Engineer: The site on the bacterial phosphocarrier protein HPr mixes small nonpolar helix residues with exposed charges, beside a strand and a loop. How does a nanobody cover the former while satisfying the latter?

The target is: MTERTVTVTNQAGIHTRPASIIVRTASNFEAEIIIQRGAYEINGKSVIGVMTLAAEQGVELTLRADGPDESEALAALADLFARGFGETAPDESSANDDS

The starting nanobody is: DVQLVESGGGLVQPGGSLRLSCAASGDLSSDTSMGWYRQAPGKQRELVATITSSGYRMYADSVKGRFTISRDNAKNTVYLQMNSLRPEDTAVYYCNALDFPSTTTVREYWGQGTLVTVSS

Analyst: Every structure and outcome here is computed, with no experimental check. Numbering runs sequentially along each chain, without an antibody scheme. Each mutant is compared with the reference, the best nanobody so far.

Engineer: Would threonine in place of Ser33, with arginine in place of Tyr56, disrupt binding?

Analyst: Yes, predicted binding is badly disrupted, with no dependable pose. In the reference, CDR1's Ser33 hydrogen-bonds to the target's Asp79 and Arg83, while CDR2's Tyr56 lies against the target's Thr25, Asn28, Phe29 and Ala76. Either swap could be responsible.

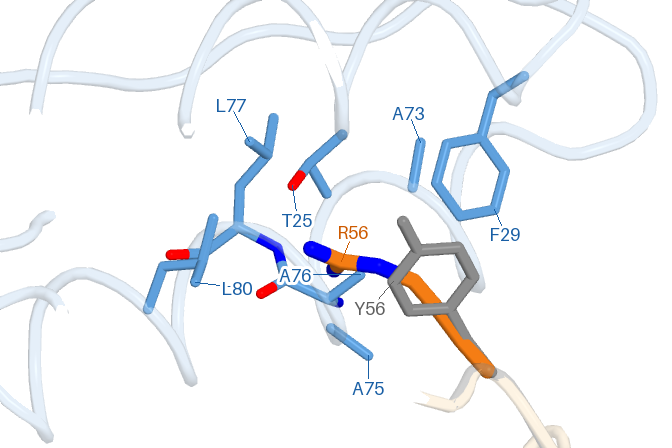
Arginine in place of Tyr56, overlaid on the earlier pose near Thr25, Phe29 and Ala76, with the old side chain gray, the new orange and target residues blue. Throughout, dashed lines are the polar contacts of just the one model drawn; some don't hold up in repeat predictions, and the text doesn't count them.

Engineer: Say we use glutamate in place of Asp31 and proline in place of Asn96. Gain, loss or no real change?

Analyst: A large predicted loss, with no reliable pose. CDR1's Asp31 forms a salt bridge with the target's Arg4, and CDR3's Asn96 hydrogen-bonds to its Arg83. Glutamate keeps the charge, whereas proline drops the amide and constrains the backbone, but their effects cannot be separated.

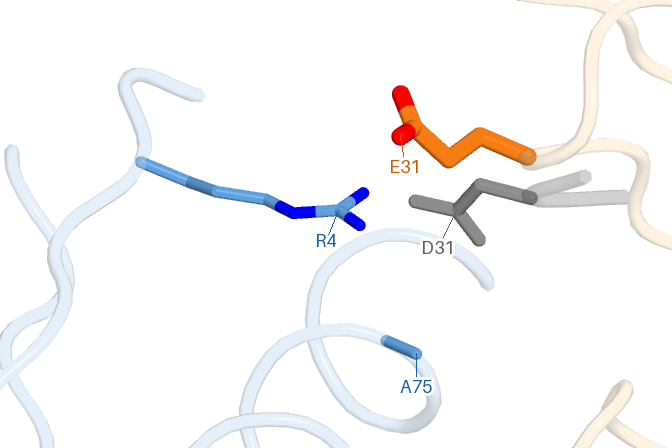
Glutamate in place of Asp31, overlaid on the earlier pose near target Arg4 and Ala75.

Engineer: Which way does asparagine in place of Tyr56 shift affinity?

Analyst: Sharply downward, by prediction, leaving no convincing pose. Tyrosine both covers a helix-and-loop patch and hydrogen-bonds to the target's Asn28. Asparagine can hydrogen-bond too, but probably lacks the reach and broad nonpolar face.

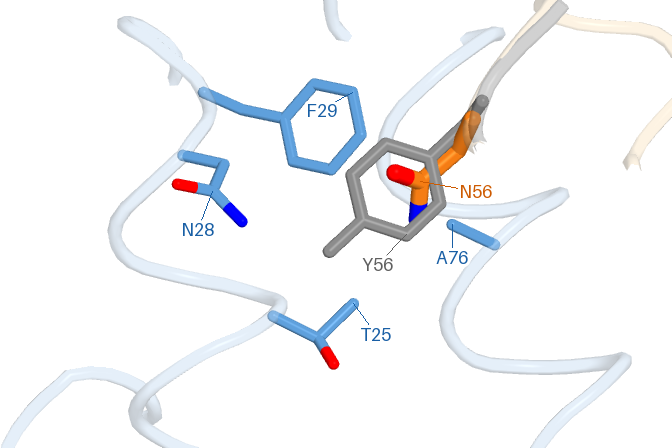
Asparagine in place of Tyr56, overlaid on the earlier pose near target Thr25, Asn28, Phe29 and Ala76.

Engineer: Could phenylalanine in place of Ser54, with isoleucine in place of Thr104, tighten the hold?

Analyst: Yes, the modelled hold is tighter, and this mutant becomes the reference. CDR2's Ser54 meets only the target's Glu72, while the ring spans Ser71, Glu72 and Ala75. In CDR3, isoleucine rests against the target's Thr5, which threonine only grazes, and Ser102 gains a backbone hydrogen bond to its Arg4. Both swaps plausibly bury more surface.

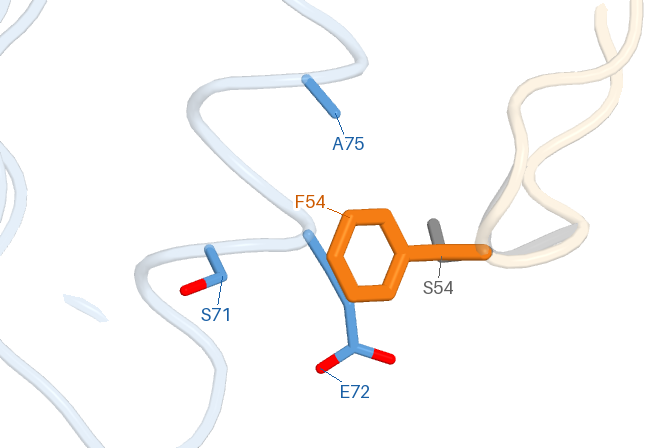
Phenylalanine in place of Ser54, beside target Ser71, Glu72 and Ala75.

Engineer: Would serine in place of Thr50, with arginine in place of Thr103, disrupt binding?

Analyst: No, predicted binding improves, and both swaps carry forward. CDR2's Ser50 keeps threonine's contact with the target's Arg83 and adds a hydrogen bond to its Asp79. Arg103 retains the backbone-to-backbone bond with the target's Thr5. The new bond may help, though neither swap appears alone.

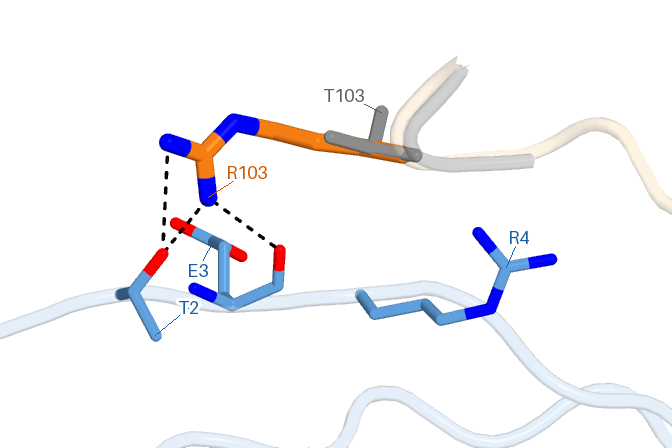
Arginine in place of Thr103, beside target Thr2, Glu3 and Arg4.

Engineer: Say we put aspartate in place of Tyr56 and glycine in place of Arg103. Gain or loss?

Analyst: A heavy predicted loss, and the pose moves. Asp56 still meets the target's Phe29 and Ala76, but loses Thr25 and Asn28 and approaches the like-charged Glu72. The binder's Gly103 and Ser102 lose their backbone bonds to the target strand. Repulsion and a floppier loop may both contribute.

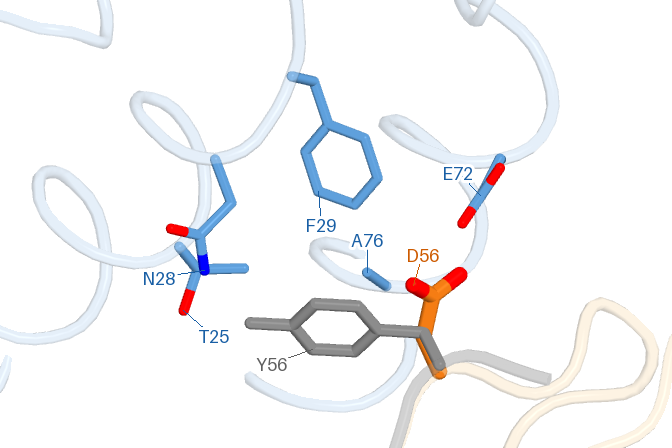
Aspartate in place of Tyr56, among target Thr25, Asn28, Phe29, Glu72 and Ala76.

Engineer: Predict how asparagine in place of Met58, with tyrosine in place of Leu98, shifts affinity.

Analyst: Predicted affinity stays about level, so the reference stands. CDR2's Asn58 gives up methionine's close fit with the target's Leu80, while CDR3's Tyr98 covers the target's Ala82 and Arg83 as leucine does. Both positions may be tolerant, or the effects may cancel.

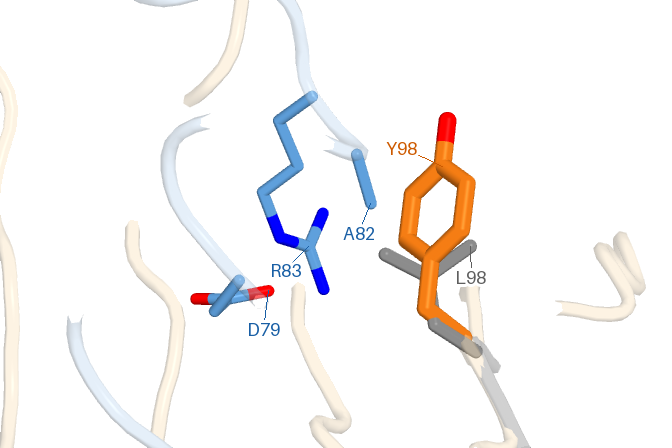
Tyrosine in place of Leu98, beside target Asp79, Ala82 and Arg83.

Engineer: Could tyrosine in place of Ser33, with histidine in place of Glu108, tighten the hold?

Analyst: No, the computed hold is far looser, with no settled pose. CDR3's Glu108 only brushes the target's Ser94, so I suspect position 33, where a ring may not fit against the target's Asp79 and Arg83.

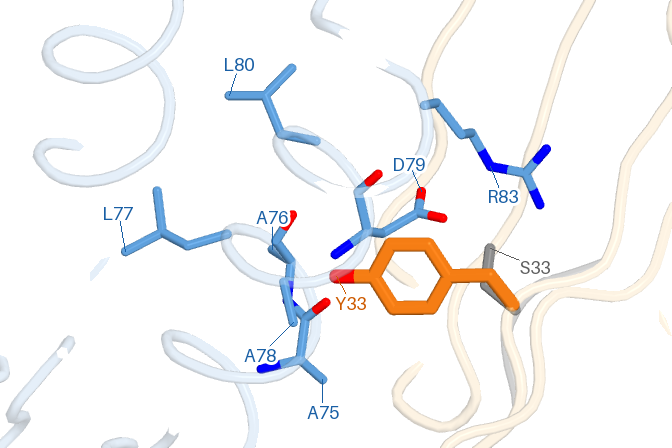
Tyrosine in place of Ser33, overlaid on the earlier pose near target Asp79, Leu80 and Arg83.

Engineer: Would proline in place of Gly35 disrupt binding?

Analyst: Yes, severely in the prediction, which yields no trustworthy pose. This CDR1 glycine hardly reaches the target's Arg83, so contacts explain little. Proline may distort the nanobody's own backbone.

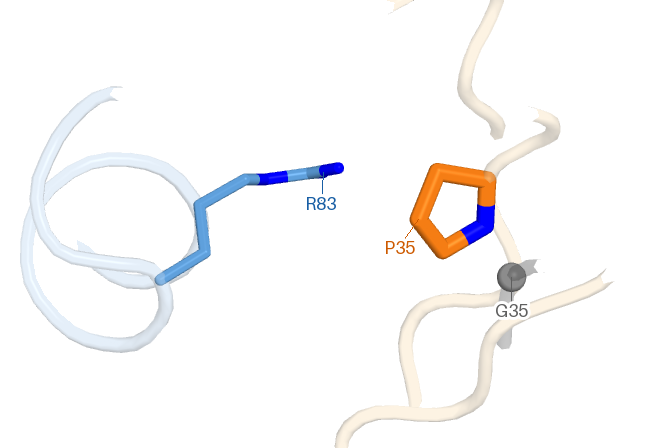
Proline in place of Gly35, near target Arg83.

Engineer: Say we engineer serine in place of Glu108. What changes?

Analyst: A predicted gain, making this the reference. Glutamate skims the target's Ser94, and serine skims Pro90 through Ser93. Elsewhere, the binder's framework Tyr37 now meets the target's Ala89 and Pro90, and Leu98 also reaches that proline. Removing bulk and negative charge perhaps lets this acidic target loop settle closer.

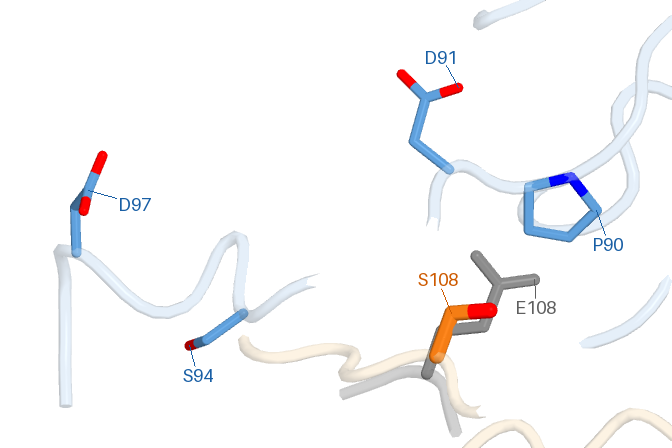
Serine in place of Glu108, near target Pro90, Asp91, Ser94 and Asp97.

Engineer: Which way does affinity move with tyrosine in place of Thr52 and alanine in place of Thr105?

Analyst: Far downward, in the prediction. Position 52 still contacts the target's Ala75 and Asp79, and 105 keeps its backbone bond to Arg4. However, the binder's Phe54 loses the target's Ser71 and Ala75, so the new CDR2 ring may be crowding its neighbor.

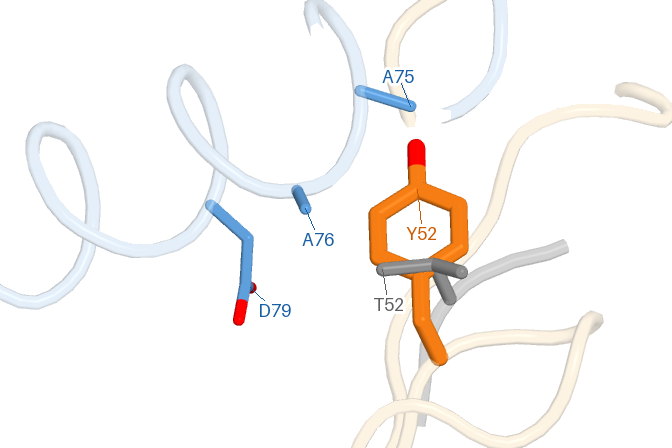
Tyrosine in place of Thr52, beside target Ala75, Ala76 and Asp79.

Engineer: Could leucine in place of Phe54, with serine in place of Phe100, tighten the hold?

Analyst: No, the expected hold is much looser. Leucine misses the target's Ala75, and serine largely abandons the Arg4, Ala78 and Ala82 surface that CDR3's Phe100 covers. The binder's Asp31 regains its salt bridge, but Ser33 fits less closely and Ser102 and Arg103 lose backbone bonds. Smaller side chains probably leave the helix underfilled.

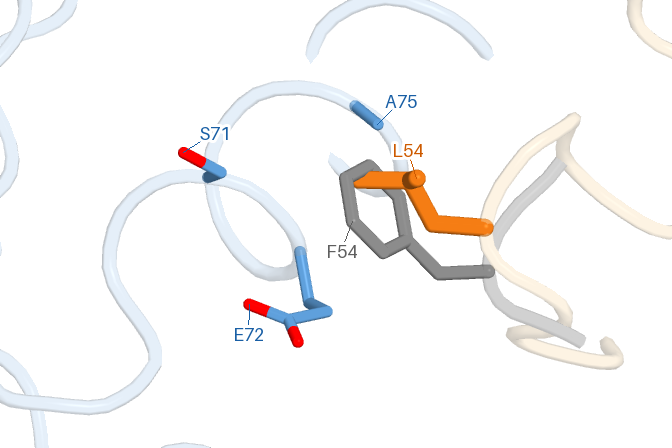
Leucine in place of Phe54, beside target Ser71, Glu72 and Ala75.

Engineer: Would tyrosine in place of Asn96, with leucine in place of Ser108, disrupt binding?

Analyst: Yes, predicted binding suffers greatly. Tyr96 leans on the target's Arg83 without asparagine's hydrogen bond, and the binder's Ser33 loses its bonds to both Asp79 and Arg83. Leu108 only brushes the target's Ala95. The ring may upset that polar network, though leucine could share the blame.

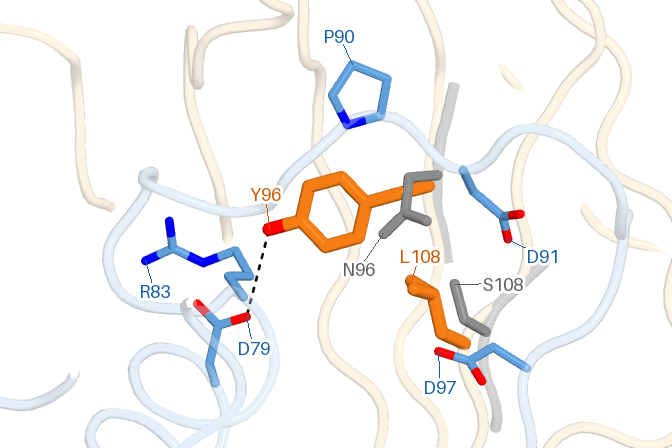
Leucine in place of Ser108 and tyrosine in place of Asn96, near target Asp79, Arg83, Pro90 and Asp91.

Engineer: Say we try phenylalanine in place of Arg107. Gain, loss or neither?

Analyst: No real predicted change, so the reference stays. Arginine grazes the target's Ser94, while phenylalanine rests on Ser93. Covering this polar, probably mobile loop seems to add little here.

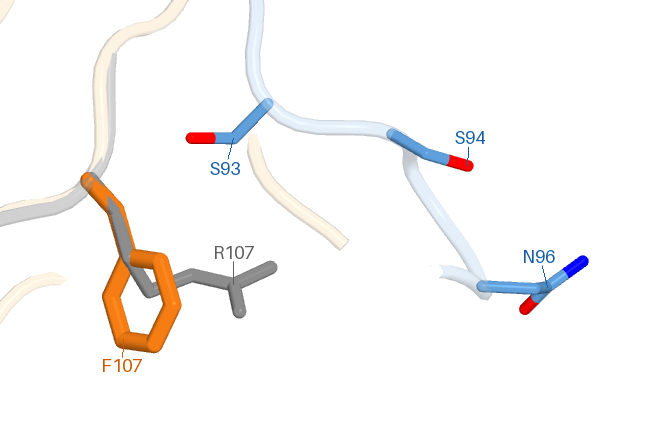
Phenylalanine in place of Arg107, near target Ser93, Ser94 and Asn96.

Engineer: Predict the affinity shift from aspartate in place of Ser33.

Analyst: Steeply downward in the computation, with no credible pose. Aspartate might seem suited to the target's Arg83, but it also faces Asp79. Serine's small, neutral hydroxyl can serve both charges, which may explain why every replacement here accompanies a loss.

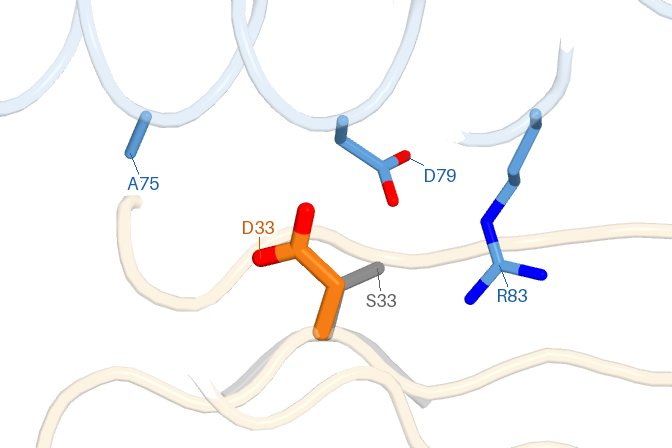
Aspartate in place of Ser33, overlaid on the earlier pose near target Ala75, Asp79 and Arg83.

Engineer: Could lysine in place of Phe54, with glutamate in place of Arg103, tighten the hold?

Analyst: No, the modelled hold is looser. Lysine touches only the target's Glu72, without a salt bridge, giving up Ser71 and Ala75. Glu103 keeps the backbone bond to the target's Thr5 but loses the one to Arg4. Either loss could matter.

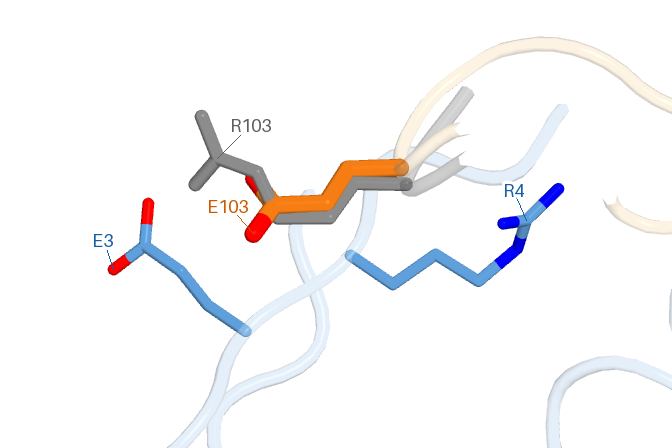
Glutamate in place of Arg103, beside target Glu3 and Arg4.

Engineer: Which design comes out best?

Analyst: The one carrying Ser50, Phe54, Arg103, Ile104 and Ser108. Its interface is confidently modelled, and its predicted binding is far better than the start's.

Its sequence is: DVQLVESGGGLVQPGGSLRLSCAASGDLSSDTSMGWYRQAPGKQRELVASITSFGYRMYADSVKGRFTISRDNAKNTVYLQMNSLRPEDTAVYYCNALDFPSRITVRSYWGQGTLVTVSS

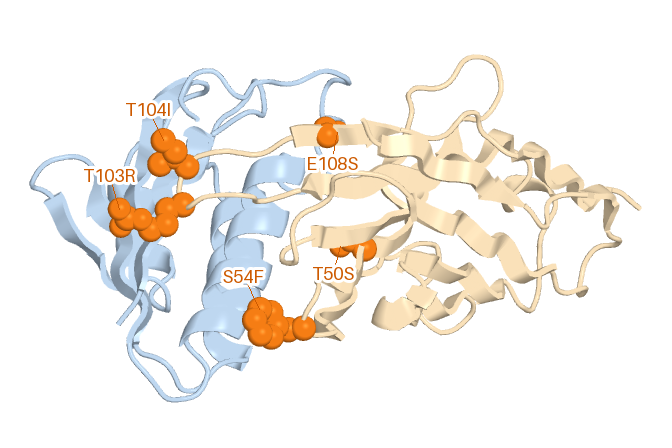
The final complex, with the target pale blue, the binder pale orange and the changed side chains as orange spheres.

Engineer: So what does this target want?

Analyst: The predictions favor compact, neutral polar side chains around the target's Asp79 and Arg83, supplied by the binder's Ser33, Ser50 and Asn96. They favor aromatic cover on the helices, from Tyr56 and probably Phe54 and Phe100, along with CDR3 backbone bonds to the target's Arg4 and Thr5. Serine at binder position 108 appears to leave room for the target's Pro90 loop.

They disfavor proline at binder position 35, aspartate at 33 and asparagine at 56. Bulky rings at 33, 52 or 96 also look risky, though that evidence comes only from paired swaps.